# Nanobody substitutions against a Sphingomonadales gene transfer agent family protein

The target was a gene transfer agent family protein from Sphingomonadales: MNPARGEAAIRIAGHAVTLRPSFAALVAAEGEIGPLFAMVERAAEGRLALGELAALFWHCAADLPEGVGRDHFNEAVLEGGLIRATPALKVLIGQILQGR

The starting nanobody, numbered sequentially rather than by an antibody scheme, was: EVQLLESGGGEVQPGGSLRLSCAASGFTVSSEVMSWYRQAPGKQREWVSTIYDSGSTYYAESVKGRFTISRDNAKNTLYLQMSSLRAEDTAVYYCAKETPDINDPSSDQDGEFYWGQGTLVTVKP

This is the structural model for those sequences.
Amino acid sequence: MNPARGEAAIRIAGHAVTLRPSFAALVAAEGEIGPLFAMVERAAEGRLALGELAALFWHCAADLPEGVGRDHFNEAVLEGGLIRATPALKVLIGQILQGR
Amino acid sequence: EVQLLESGGGEVQPGGSLRLSCAASGFTVSSEVMSWYRQAPGKQREWVSTIYDSGSTYYAESVKGRFTISRDNAKNTLYLQMSSLRAEDTAVYYCAKETPDINDPSSDQDGEFYWGQGTLVTVKP
């Protein structure tokens, strides 16, 4: 995690996994959940689906431990709940909007 | 008060088996995310396995196929069945409750672990 850049993180398998909105990550996320600007609009309107949030986080995960697959990642995101996911989402959306 | 007590460690030959137990009190094991970690002498703590409240289980790559995490709700106890043990498995093994205590508003979700005292597993060279 890079605190100077305000990067978000989640914990999985004893590791704090950094969420980084790289070009490759955002393209992959758009391939699954549709255009990012439409996603940001839905988030502002309170209509962001949990699956969309998890998919964005999955594609932005920068340093996943070996052996952590999609289903394990999704379970960890759900276990953290919206309380933990919402601040991370806000950070990530802010980075996307500011043109990292 | 959350308490975790590991047991079942000992010396074993390569290829051998051991079952570790973690008796829990102060919470219900089946309602929590429970994990095993290990720490070899002079090394950092390493994640081994996790069982989620859903019953889903996950393993570090180094132990997949050899270790099995499980729980017994009647005894409020977490288990780690270890087989095909290797010298690199030598460590102190800890069980952990990773979820934050929702009754403690000062909890940090990322930093909130409850640990047992550990049980030593030694696999002879």

All structures and binding outcomes here were computed predictions, not experimental measurements.

## Step 1: Y52→L

Leucine replaced Y52 in the binder's CDR2. The tyrosine had hydrogen-bonded to target H72 and lain along a helical surface formed by H72, E75, A76 and E79. With Y52→L installed, the nanobody was predicted to be an inferior binder, and the starting sequence remained the working design. The variant could not be placed reliably on the target. Leucine is hydrophobic, but it probably could not stand in for a broad ring with a polar tip.

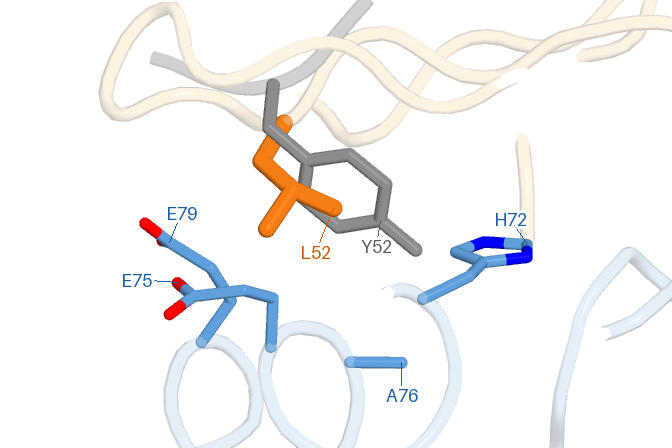
Y52→L is shown with the old side chain in gray, the new one in orange, and target H72, E75, A76 and E79 in blue. Here and below, any dashes link polar atoms that lie close in one sampled model; a bond that most other predictions lack is treated as absent in the text.

## Step 2: Y52→Q

The same tyrosine, with its hydrogen bond to target H72, was changed to glutamine. The substitution gave a compromised predicted affinity and was dropped. No dependable pose emerged. Glutamine can form hydrogen bonds, so polarity alone was apparently not enough at this position.

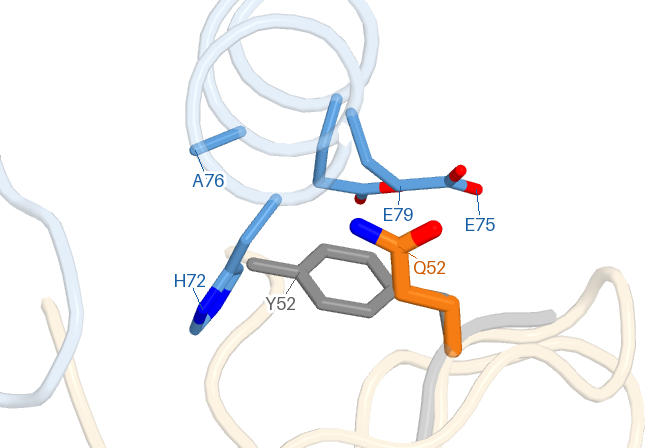
Y52→Q is laid onto the earlier design's pose beside target H72, E75, A76 and E79.

## Step 3: Y52→S

Serine took the place of the Y52 ring that covered the target helix from H72 to E79. This change within CDR2 was computed to disfavor binding, and the tyrosine stayed. The binding geometry was uncertain, but a hydroxyl so close to the backbone would be unlikely to reach the same partner, and most of the packing surface would be gone.

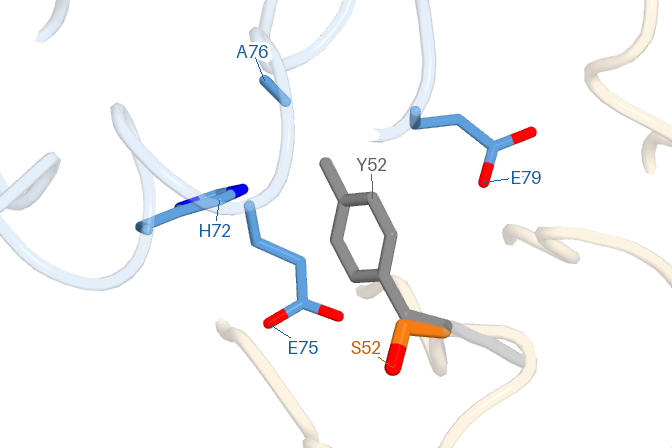
Y52→S is superposed on the earlier pose, with target H72, E75, A76 and E79.

## Step 4: Y58→T

Farther along CDR2, binder Y58 rested against target D71 and H72, and it was changed to threonine. Versus the working design, Y58→T was predicted to bind worse and was set aside. There was no trustworthy pose to inspect. A short, branched side chain presumably could not span the surface that the ring had covered.

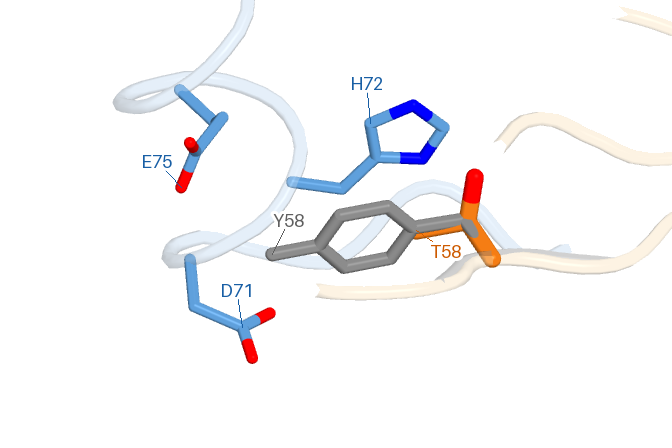
Y58→T is laid onto the earlier pose near target D71, H72 and E75.

## Step 5: Q109→W

Tryptophan replaced Q109, a residue in the binder's CDR3 with no consistent target contact. In the model, Q109→W appeared to leave the nanobody no better or worse at binding, so glutamine was retained. W109 lay against target R11 and made a backbone hydrogen bond to it, while binder P100 picked up a contact with target R84. These added contacts did not explain the unchanged outcome.

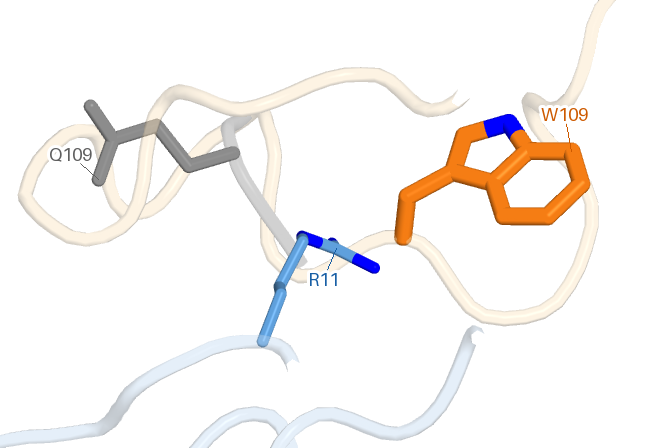
Q109→W is shown beside target R11, with the old binder laid onto the new pose.

## Step 6: Y52→H

Histidine was substituted for binder Y52, putting a different aromatic ring where tyrosine had met target H72, E75, A76 and E79. Y52→H was expected to weaken binding and was not kept. The variant had no well-defined placement. Aromatic character alone seemed insufficient, perhaps because imidazole is smaller and holds its polar atoms closer to the backbone.

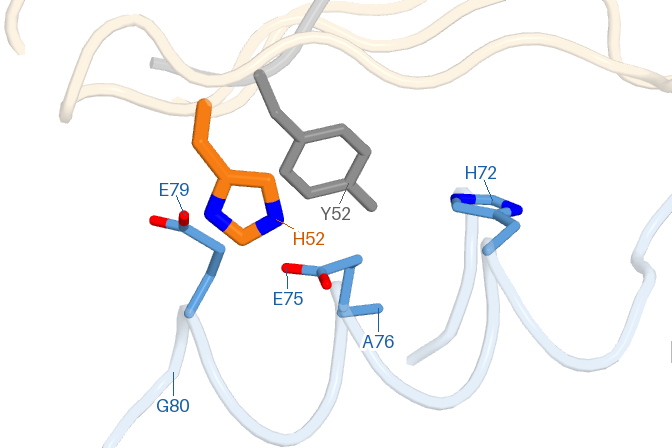
Y52→H is shown with target H72, E75, A76, E79 and G80.

## Step 7: Y58→S

Binder Y58, the ring against target D71 and H72, was changed to serine. With this substitution in place, the nanobody was modelled as a poorer binder, and the working design stood. Its position on the target was unresolved. As with threonine, keeping a hydroxyl apparently did not make up for losing the ring.

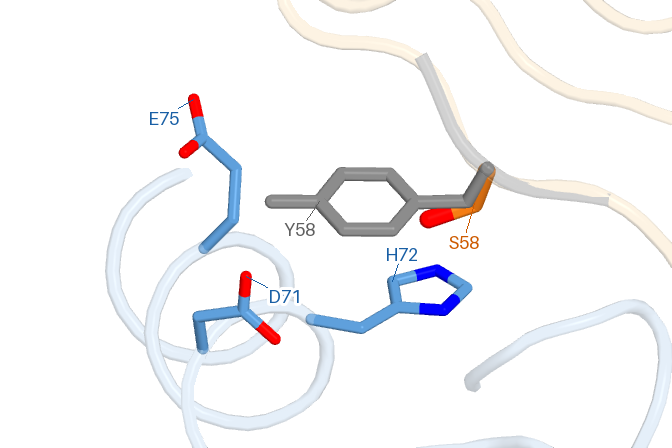
Y58→S is superposed on the earlier pose beside target D71, H72 and E75.

## Step 8: Y52→E

Glutamate replaced binder Y52, whose neighbors on the target included H72, E75 and E79. Introduced into the binder, Y52→E lowered the computed affinity and was discarded. No reliable complex was obtained. Repulsion from the target glutamates may have contributed, but neutral replacements had also fared worse, so loss of the tyrosine was the simpler explanation.

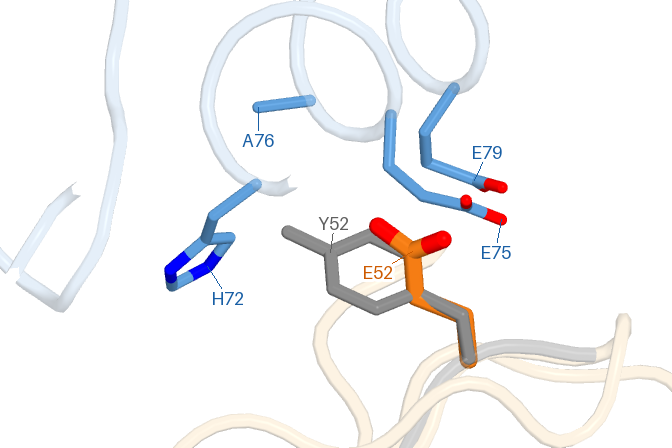
Y52→E is laid onto the earlier pose with target H72, E75, A76 and E79.

## Step 9: S54→D

S54 in the binder's CDR2, which hydrogen-bonded to target E75, became aspartate. Aspartate at this position was predicted to disfavor binding, and serine was kept. The pose was too uncertain to read, but the chemistry suggested a reason: a hydrogen-bond donor facing a carboxylate had been exchanged for another carboxylate.

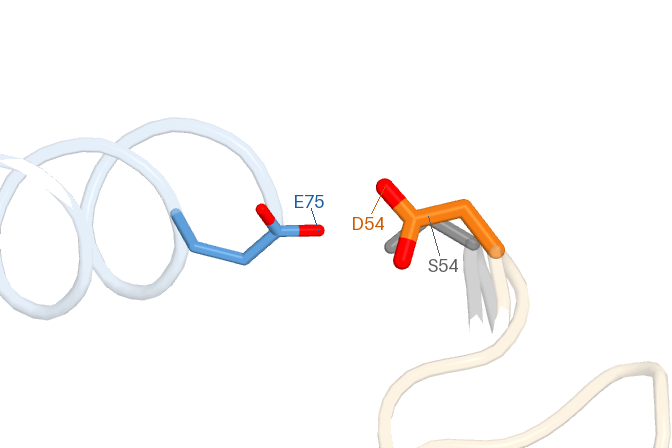
S54→D is superposed on the earlier pose next to target E75.

## Step 10: Y58→R

Arginine was placed at binder position 58, where tyrosine had contacted target D71 and H72. Compared with the working design, Y58→R bound worse in the prediction and was not carried forward. No convincing arrangement with the target emerged. A positive charge might seem suited to the neighborhood of D71, but a flexible arginine probably could not reproduce the packing of the ring.

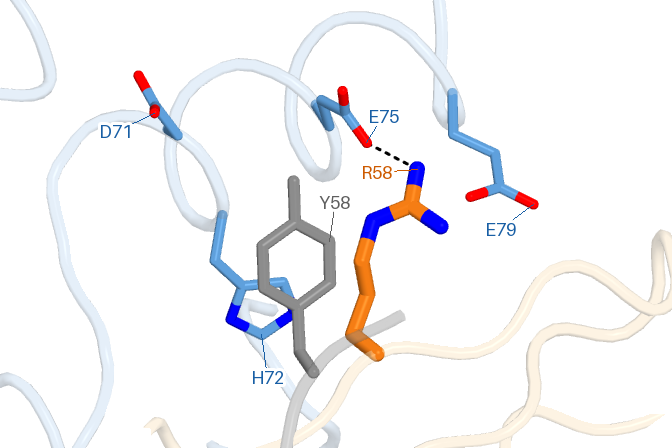
Y58→R is shown with target D71, H72, E75 and E79.

## Step 11: D53→R

Arginine replaced D53 in the binder's CDR2, where the aspartate had sat close to the like charges of target E75 and E79. In the model, D53→R appeared to leave the nanobody far better at binding, and this variant became the working design.

R53 formed a salt bridge with target E79, lay against that residue and hydrogen-bonded to its backbone. In CDR3, binder P105 also gained contacts with target G6, E7 and A8. The charge reversal probably helped in two ways, removing a repulsion from the acidic helix and putting an attraction in its place. With no neutral residue tried here, those effects could not be separated.

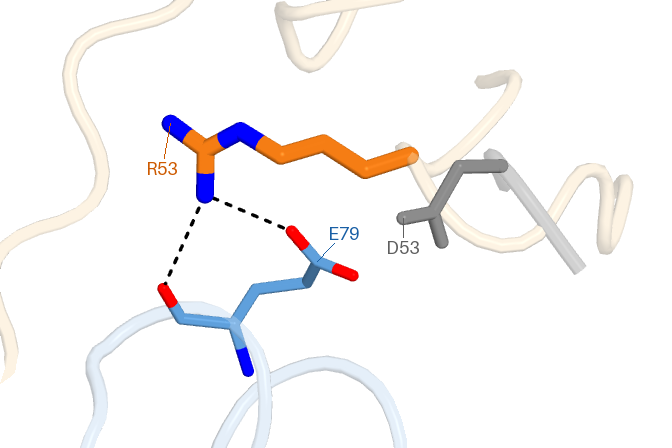
D53→R is shown beside target E79.

## Step 12: Y58→A

In the design carrying R53, binder Y58 touched target D71, H72 and E75, and it was now changed to alanine. Y58→A was expected to weaken binding severely, so it was rejected. The variant could not be positioned with any certainty. A methyl group would leave most of that helical patch uncovered, and R53 evidently did not compensate.

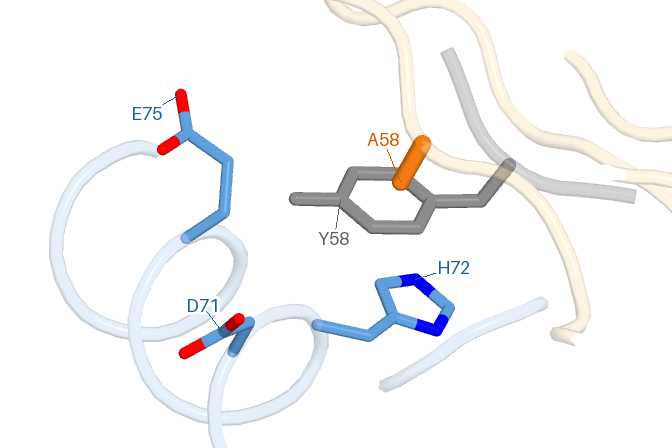
Y58→A is shown with target D71, H72 and E75.

## Step 13: Y58→T alongside R53

Threonine again replaced the Y58 ring lying on target D71, H72 and E75, this time with R53 in the binder. With Y58→T installed, the nanobody was predicted to be a far inferior binder, and Y58 remained. Once more there was no dependable pose. The same direction of effect in both backgrounds suggested that the ring's packing mattered whichever charge sat at position 53.

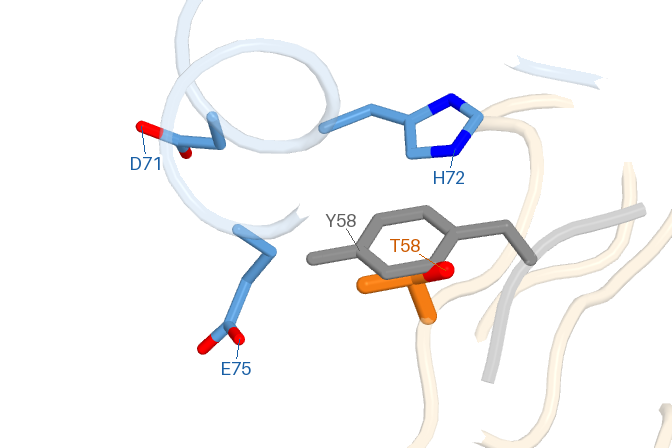
Y58→T is shown beside target D71, H72 and E75.

## Step 14: V33→A

V33 in the binder's CDR1, which leaned on target E79, was shortened to alanine. The predicted affinity was essentially conserved, and the working design kept valine. A33 still touched E79 and made a backbone hydrogen bond to it, while binder P105 lost its contact with target G6. The extra methyl groups of valine seemed to contribute little on balance.

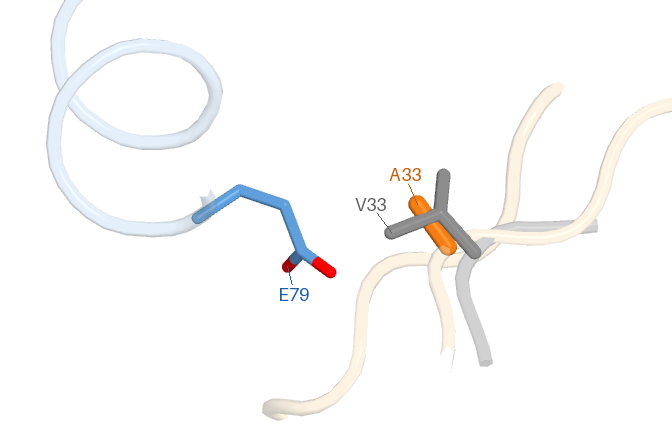
V33→A is shown next to target E79.

## Step 15: Y52→L alongside R53

Leucine was tried again at binder position 52, now next to R53, in place of the tyrosine that hydrogen-bonded to target H72 and covered the adjoining helix. The substitution was computed to disfavor binding strongly and was dropped. No credible placement was found. The arginine next door apparently could not take over the work of the tyrosine.

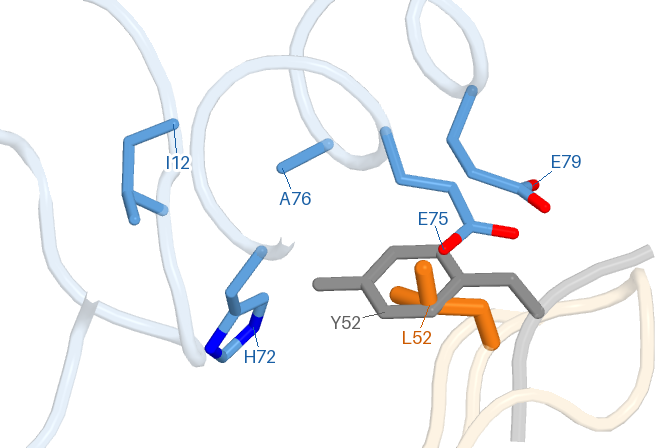
Y52→L is shown with target I12, H72, E75, A76 and E79.

## Step 16: T99→P

Proline replaced T99 in the binder's CDR3, a residue with no persistent contact to the target. Versus the working design, T99→P was predicted to bind better, and it was carried forward with R53.

P99 rested against target R11 and made a backbone hydrogen bond to it. Binder P100 also gained a backbone hydrogen bond to R11, and binder D101 came against target I10 and R11, although P105 lost its contact with target E7. Proline restricts the backbone, so it may have held CDR3 in a shape that fitted along this target strand.

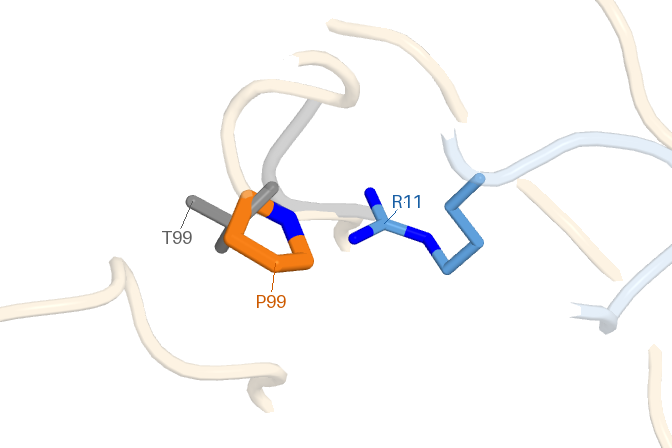
T99→P is shown beside target R11.

## Step 17: F113→L

F113 in the binder's CDR3, whose ring lay against target R11, was changed to leucine. In the model, F113→L appeared to leave binding about where it was, and phenylalanine was retained. L113 only grazed R11, while Y37 in the binder's framework gained a hydrogen bond to it. Binder P100 lost its backbone hydrogen bond to R11, and binder D101 and P105 lost contact with target I10 and A88, respectively. The new bond may have offset these losses, but the contacts did not clearly account for the result.

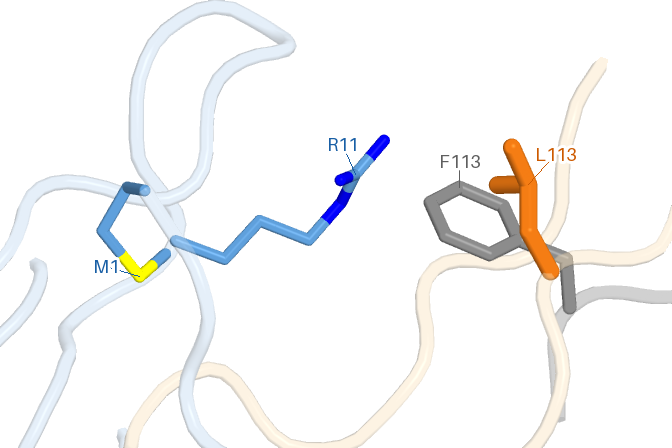
F113→L is shown with target M1 and R11.

## The resulting design: D53→R/T99→P

The best design of the series carried D53→R/T99→P: EVQLLESGGGEVQPGGSLRLSCAASGFTVSSEVMSWYRQAPGKQREWVSTIYRSGSTYYAESVKGRFTISRDNAKNTLYLQMSSLRAEDTAVYYCAKEPPDINDPSSDQDGEFYWGQGTLVTVKP

It was predicted to bind far better than the starting nanobody, with moderate confidence in the modelled interface.

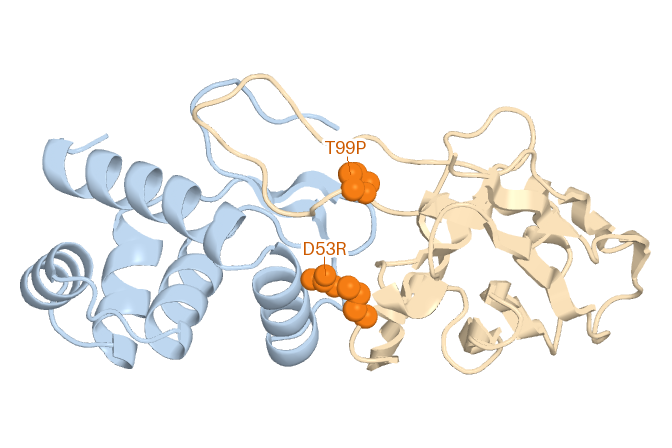
The whole final complex is shown with the target in pale blue, the binder in pale orange and the side chains of D53→R/T99→P as orange spheres.

## What this target wanted from a binder

The predictions favored a CDR2 that met the acidic target helix from D71 to E79 with aromatic rings, hydrogen-bond donors and a well-placed positive charge. Tyrosine was preferred at binder positions 52 and 58 over every replacement tried. Arginine at 53, paired with target E79, gave the largest predicted gain, and the small hydroxyl side chains of binder S54 and S56 hydrogen-bonded to target E75.

They also favored a CDR3 that followed the target strand from A9 to R11, with proline at binder position 99. In the final model, binder D101 and N103 made backbone-to-backbone hydrogen bonds with target R11 and A9, respectively, and binder E98 formed a salt bridge with R11. Binder I102 supplied hydrophobic packing against target I10, V77, R84 and A85, as did P105 around target P87, A88 and V91. Apart from position 99, these residues were not varied, so their importance was inferred from the structure alone.

Binder positions 33, 109 and 113 each tolerated the one substitution tried, and the added contacts of tryptophan at 109 brought no predicted benefit. The predictions argued against acidic side chains at binder positions 52 to 54, facing target E75 and E79, and against trading either CDR2 tyrosine for a smaller or more flexible residue, even one whose charge complemented the helix.